Side-chain substitutions in a minibinder against a Leotiomyceta serine/threonine kinase

Target, a serine/threonine-protein kinase sequence from Leotiomyceta, possibly a single domain: MAFLGALESALAHLHNLGLAHNDLNPANILISETGMPVLIDFDSCRPIGQRLLHSRGTPGWTDESDSWDTSEIRHDTFAIEKIRGWLDEQLKVVGPTL

Starting minibinder, 82 residues: MSEEEKAEEALRAILASIMIYDYDPKMKKYDGSQKKTLKKVFERQKKKVEELKEKYKDNEVLKEKFEEMLKMIDEVLKELEQ

The two are predicted to dock like this:
Amino acid sequence: MAFLGALESALAHLHNLGLAHNDLNPANILISETGMPVLIDFDSCRPIGQRLLHSRGTPGWTDESDSWDTSEIRHDTFAIEKIRGWLDEQLKVVGPTL
Amino acid sequence: MSEEEKAEEALRAILASIMIYDYDPKMKKYDGSQKKTLKKVFERQKKKVEELKEKYKDNEVLKEKFEEMLKMIDEVLKELEQ
Repeated sequence: MAFLGALESALAHLHNLGLAHNDLNPANILISETGMPVLIDFDSCRPIGQRLLHSRGTPGWTDESDSWDTSEIRHDTFAIEKIRGWLDEQLKVVGPTL
Repeated sequence: MSEEEKAEEALRAILASIMIYDYDPKMKKYDGSQKKTLKKVFERQKKKVEELKEKYKDNEVLKEKFEEMLKMIDEVLKELEQ
């Protein structure tokens, strides 16, 4: 899905710079003038491996079994898979009217 | 990719934008300039769905999907007019 692909590319770019967002959820995504997603709210963004102070992401979009001691790519990849599942569930309601 | 698959991918992208709009409380706090930008986005998406509806008018499954999407877009546009 091109919408999620754009979001995945933005995360991959961030991760290639050595950073993780640590608070990805739908409230931190804007719709651009082209209708595509833009990541916002980098208050929890830290270099990968650095200690997180009070950031634990947003309830509902995090792995509750995770320690959240440090900035980690897995925080972002878990969140995007939650977003994918959330979107796919709504697509079942609208999409395959089978 | 089949024509049906192309149409479904277009619908998925539009649905994602609607769901993000409806979820994001920051967008509900945006000023009038930002709301005008979103109105233009959803107006373009409405035109795209209308074009797809005409292109695939003989496909009853897609027809129902397009009609549902147009209703959702119209609700978003109604909200943005306020």

The binder's first helix lay across a largely hydrophobic site formed by the target's Phe3, Pro26, Ala27, Ile29, Ile31 and Trp61 and by a target helix bearing Trp86, Leu87, Gln90 and Leu91. The binder's second helix met target Ile31 and Glu33, and its third reached target Val94. All structures and binding outcomes here are model outputs, and none was measured. Each candidate was built on, and compared with, the best design so far, called the reference.

The first candidate was K26E, in helix 1, where the binder's lysine grazed target Ala27, Asn28 and Ile40. Predicted affinity fell, and the model could not place the binder with confidence. With no reliable structure the cause was uncertain, though a negative charge may have been unwelcome near target Asp41.

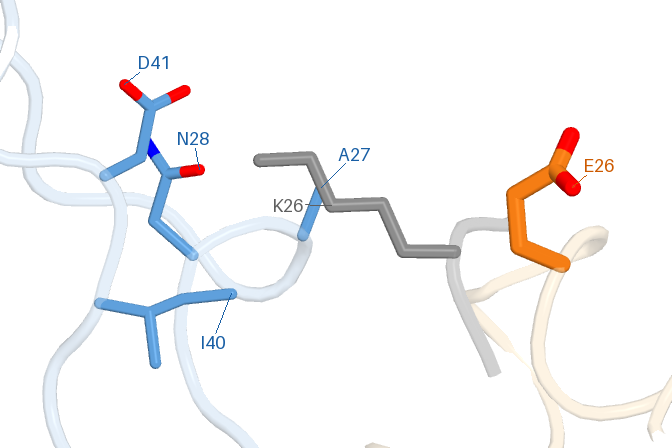
K26E near target Ala27, Asn28, Ile40 and Asp41, with the old side chain gray, the new one orange and target residues blue. Each close-up shows one of several predicted models, with close polar atoms joined by dashes; the description keeps to bonds found in a majority of the models.

V41Q changed a helix 2 valine that rested against target Glu33. By the model, this candidate was much less likely to bind, and its placement was unreliable. A longer, polar side chain may have fitted poorly where compact valine had sat against the target's loop.

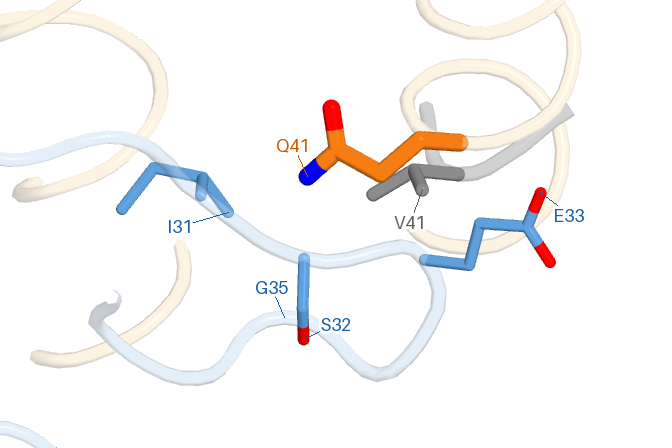
V41Q with target Ile31, Ser32, Glu33 and Gly35.

In helix 1, M19S shortened a methionine that lay against target Trp86, Leu87 and Gln90. Predicted affinity hardly moved, and the reference stayed. Serine kept only the Trp86 contact, which suggested that methionine's additional reach contributed little in this design.

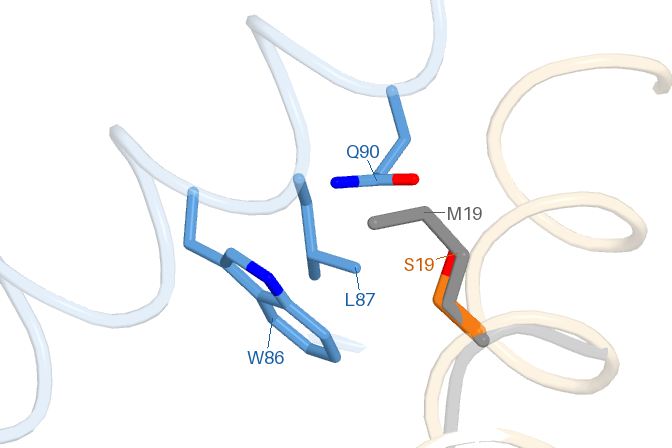
M19S with target Trp86, Leu87 and Gln90.

M27I+K48R paired a change at binder Met27, which touched target Ile31 from helix 1, with one at helix 2's Lys48, which had no stable partner. The candidate scored below the reference and gave no dependable binding geometry. Branched isoleucine might have suited the helix less well than flexible methionine, but the two effects could not be separated.

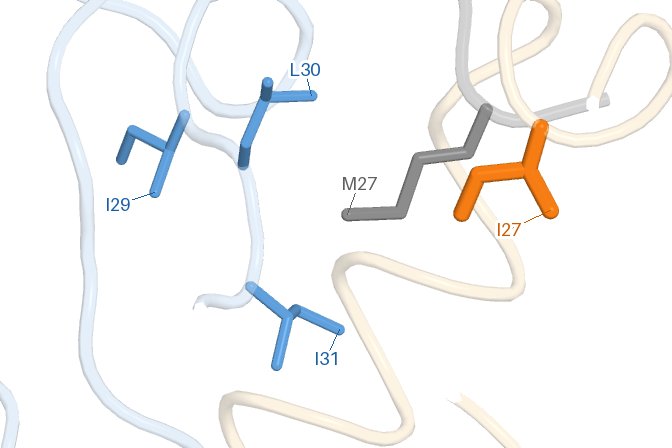
M27I with target Ile29, Leu30 and Ile31.

L15F replaced a helix 1 leucine that leaned on target Gln90 and Leu91. Predicted affinity rose sharply, and the candidate became the reference. Phenylalanine kept those partners and extended to target Val94 and Leu98. Binder Met69 also reached Leu98, while binder Arg12 left target Leu91. The broad ring probably covered more of the target helix's nonpolar face, shielding it from water.

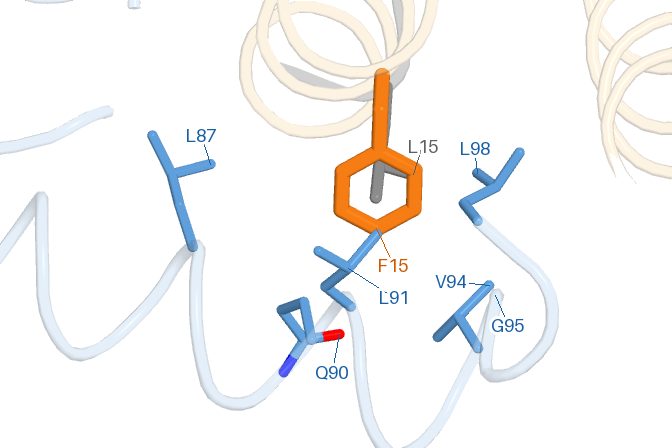
L15F with target Leu87, Gln90, Leu91, Val94, Gly95 and Leu98.

Y23N+T37I altered helices 1 and 2. Binder Tyr23 sat among target Pro26, Ala27, Trp61 and Trp86 and hydrogen-bonded to Trp61, while binder Thr37 only brushed target Glu33. The pair was predicted to destabilize the complex and was dropped. Isoleucine settled against Glu33, but asparagine retained only Trp86, and binder Phe15 and Met69 lost target Leu98. Removing the ring from its nonpolar surroundings was a plausible cause, although it was not tested alone.

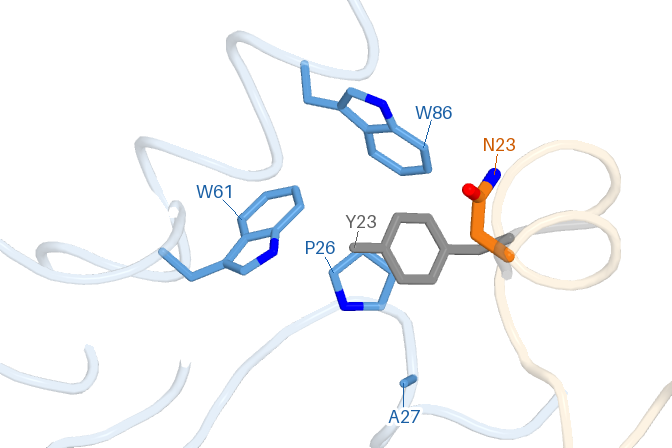
Y23N with target Pro26, Ala27, Trp61 and Trp86.

L38F+M72E changed two residues with marginal contacts: Leu38 in binder helix 2, near target Ile31, and Met72 in helix 3, near target Val94 and Leu98. Predicted affinity was far lower. Phenylalanine did press against Ile31, and glutamate found no lasting partner. The contacts did not explain so large a loss. Added bulk or a new charge may have disturbed packing between the binder's own helices.

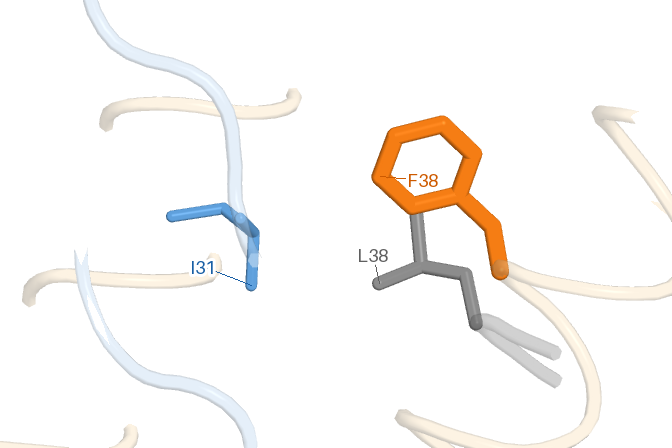
L38F beside target Ile31.

In A13D+Q45F, the binder's helix 1 alanine had been just within reach of target Met1 and Phe3, and its helix 2 glutamine had no consistent contact. This candidate scored above the reference and replaced it. Asp13 lay against target Met1 and Ala2 and hydrogen-bonded to the backbone of Ala2 and Phe3. Binder Phe45 skimmed target Gly35, whose backbone gained a hydrogen bond from binder Ser17. A carboxylate is a good acceptor for exposed backbone NH groups, so aspartate offered a reasonable explanation, though either substitution could have contributed.

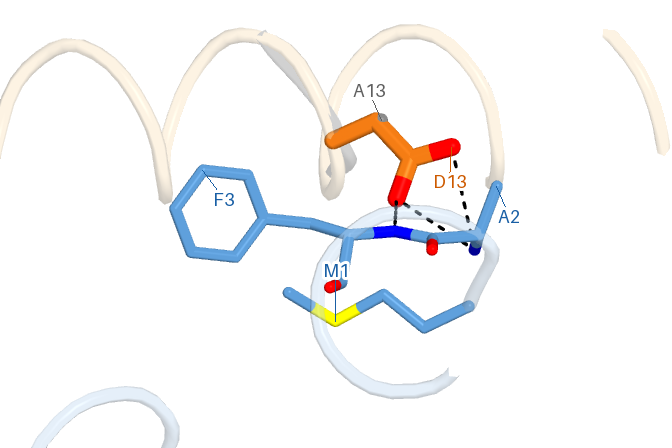
A13D with target Met1, Ala2 and Phe3.

S17A+E68K removed the helix 1 hydroxyl that bonded to target Gly35 and reversed the charge of a helix 3 glutamate at the fringe of target Thr97. The model rated the candidate more likely to bind, and both substitutions were carried forward. Ala17 lightly touched target Phe3, Ile31 and Gly35. Lys68 met target Gly95 and hydrogen-bonded to its backbone, and binder Lys65 picked up target Pro96. Alanine favors helices and lysine can donate to a backbone carbonyl, so either might have helped. The serine's hydrogen bond appeared dispensable.

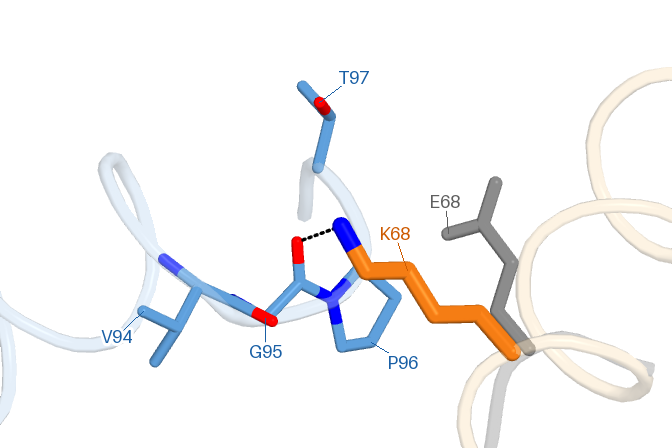
E68K with target Val94, Gly95, Pro96 and Thr97.

D24A trimmed a helix 1 aspartate that had no persistent target contact in the reference. The candidate scored about level and was not kept. Alanine touched target Ala27, but this small nonpolar contact seemed to add little by itself.

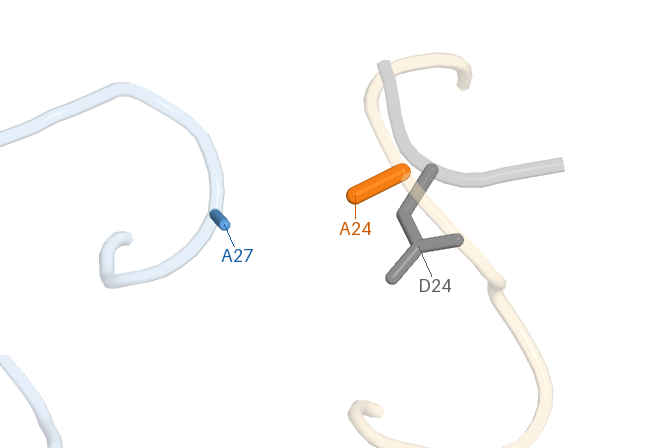
D24A beside target Ala27.

E8L+Y30F involved binder Glu8, which lay on target Leu98 from helix 1, and binder Tyr30, a loop residue that rested on target Leu30 and hydrogen-bonded to the backbone of target Ile31. Predicted affinity was essentially unchanged, so the reference stood. Leu8 had no regular partner, and Phe30 kept the packing without the hydrogen bond. Binder Lys29 lost target Ile29 and Leu30, while binder Asp24 and Lys26 gained target Ala27 and binder Met27 gained Leu30. These shifts may have offset one another.

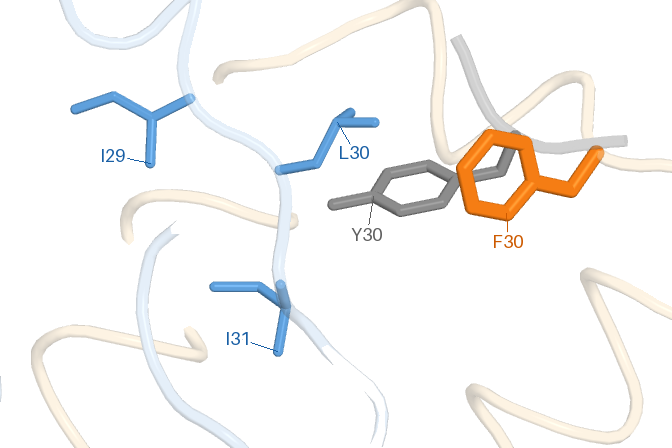
Y30F with target Ile29, Leu30 and Ile31.

F15L put leucine back where the binder's ring now spanned target Gln90, Leu91, Val94 and Gly95. It was predicted to destabilize the complex severely. Leucine held only Leu91 and Val94. Binder Met19 lost Val94 and binder Lys29 lost target Ile29 and Leu30, although binder Ile20 gained target Trp86. The result mirrored L15F, supporting the idea that the ring's breadth mattered even after the other substitutions.

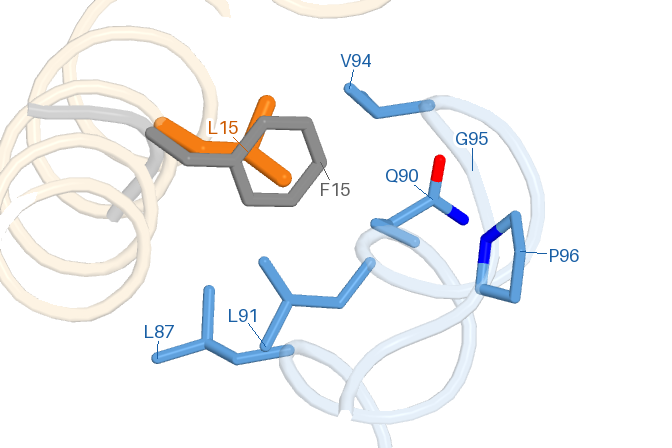
F15L with target Leu87, Gln90, Leu91, Val94, Gly95 and Pro96.

E9Q+A17P changed two lightly engaged helix 1 residues, Glu9 near target Met1 and Ala17 near target Phe3, Ile31 and Gly35. Predicted affinity dropped. Gln9 made no sustained contact. Proline fitted against Phe3 and Ile31, but binder Asp13 lost its hydrogen bond to the Phe3 backbone, binder Arg12 lost target Leu98, and binder Phe15 lost target Gly95. Proline lacks the backbone NH that a helix needs and may have distorted this one, though E9Q could have shared the cost.

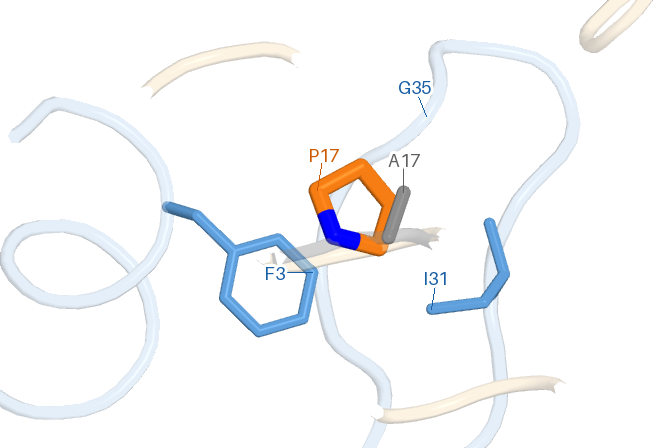
A17P with target Phe3, Ile31 and Gly35.

Y23F removed the hydroxyl from the binder tyrosine that bonded to target Trp61 and nestled against Pro26, Ala27 and Trp86. The model found it about as likely to bind as the reference, which was retained. Phenylalanine preserved all the packing and gave up the hydrogen bond. Taken with the asparagine candidate, this suggested that the ring mattered more than its polar tip.

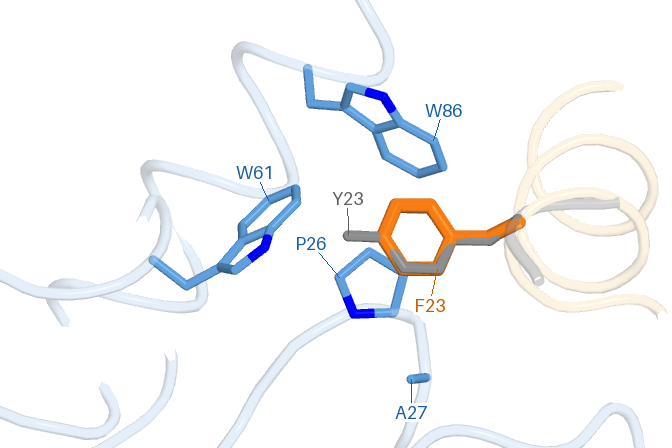
Y23F with target Pro26, Ala27, Trp61 and Trp86.

R12K+F15I changed neighbors on helix 1: Arg12, then touching target Leu98, and Phe15, covering target Gln90, Leu91, Val94 and Gly95. The candidate scored below the reference. Lys12 moved to target Met1 and Leu91, and Ile15 kept only Leu91 and Val94, just as leucine had. Binder Met19 again lost Val94. Reduced coverage at position 15 fitted the earlier results, but the lysine's share was unknown.

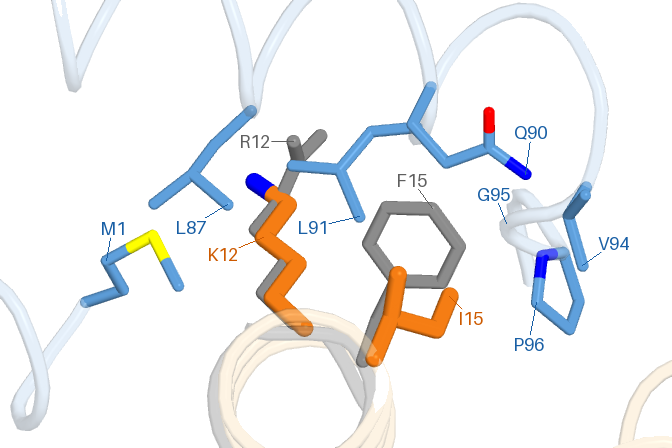
R12K+F15I with target Met1, Leu87, Gln90, Leu91, Val94, Gly95 and Pro96.

F15R placed a long, charged side chain where the same binder ring had lain along the target from Gln90 to Gly95. Predicted affinity was lower. Arginine hydrogen-bonded to Gln90 but made none of the ring's packing contacts, and binder Glu8 and Arg12 lost target Leu98. A hydrogen bond apparently could not replace broad nonpolar coverage. Why arginine cost less than leucine was not clear from the contacts.

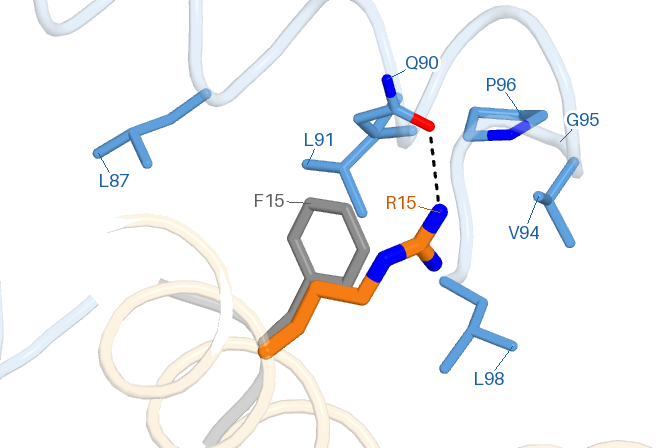
F15R with target Leu87, Gln90, Leu91, Val94, Gly95, Pro96 and Leu98.

D24A+P25S changed adjacent residues late in helix 1, neither of which had a stable target contact. The pair was predicted to stabilize the complex and became the reference. Ala24 touched target Ala27, while Ser25 remained without a partner. Binder Met27 also reached Ala27, binder Lys29 hydrogen-bonded to its backbone, and binder Ala17 settled on target Phe3. Binder Glu8, Leu11 and Arg12 lost target Leu98. Because D24A alone had been neutral on the same reference, the gain pointed to P25S, by itself or together with the alanine. Removing proline may have let this stretch of backbone fit the target's loop more closely.

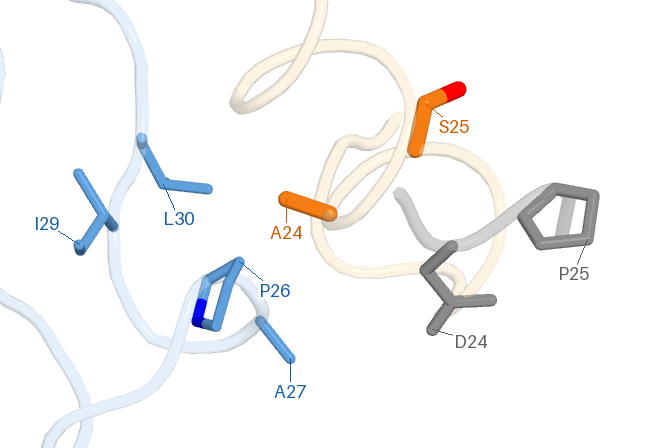
D24A+P25S with target Pro26, Ala27, Ile29 and Leu30, the old binder superimposed on the new pose.

That candidate was the best overall, carrying A13D+L15F+S17A+D24A+P25S+Q45F+E68K. Its modelled interface was confident, and its predicted affinity was far higher than that of the starting design.

Final sequence: MSEEEKAEEALRDIFAAIMIYDYASKMKKYDGSQKKTLKKVFERFKKKVEELKEKYKDNEVLKEKFEKMLKMIDEVLKELEQ

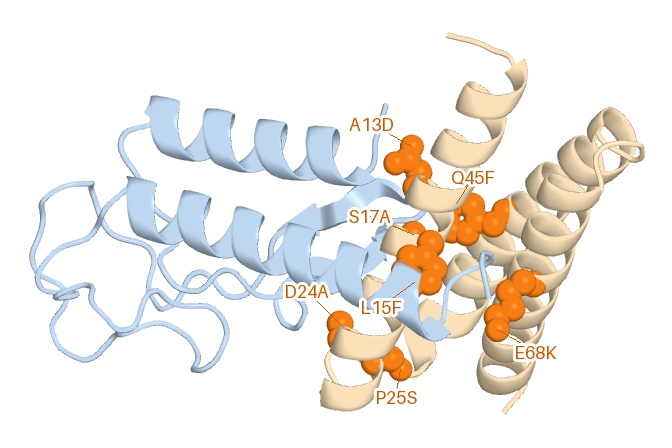
The whole final complex, with the target pale blue, the binder pale orange and side chains that differ from the start as orange spheres.

The predictions favored a binder whose first helix carried most of the interface. The clearest preference was for phenylalanine at binder position 15, against target Gln90, Leu91 and Val94. An aromatic ring also appeared to suit position 23, beside target Pro26, Ala27, Trp61 and Trp86, with the hydroxyl optional. Between them, binder Ala16 and Ile20 met the nonpolar patch around target Phe3, though neither was varied, and position 19 tolerated serine. Binder Asp13, bonded to the target's N-terminal backbone, and Phe45, on target Gly35, were favored as a pair. So were Ala17 with Lys68, although the lysine's contact did not persist in the final model, and Ala24 with Ser25 near the target's Ala27 loop. Compact Val41 was strongly preferred to glutamine beside target Glu33.

The predictions argued against aliphatic or charged replacements for binder Phe15, glutamate at 26 and glutamine at 41. With less certainty, because each came with a second substitution, they disfavored proline at 17 or 25, asparagine at 23, and the pairs M27I+K48R and L38F+M72E.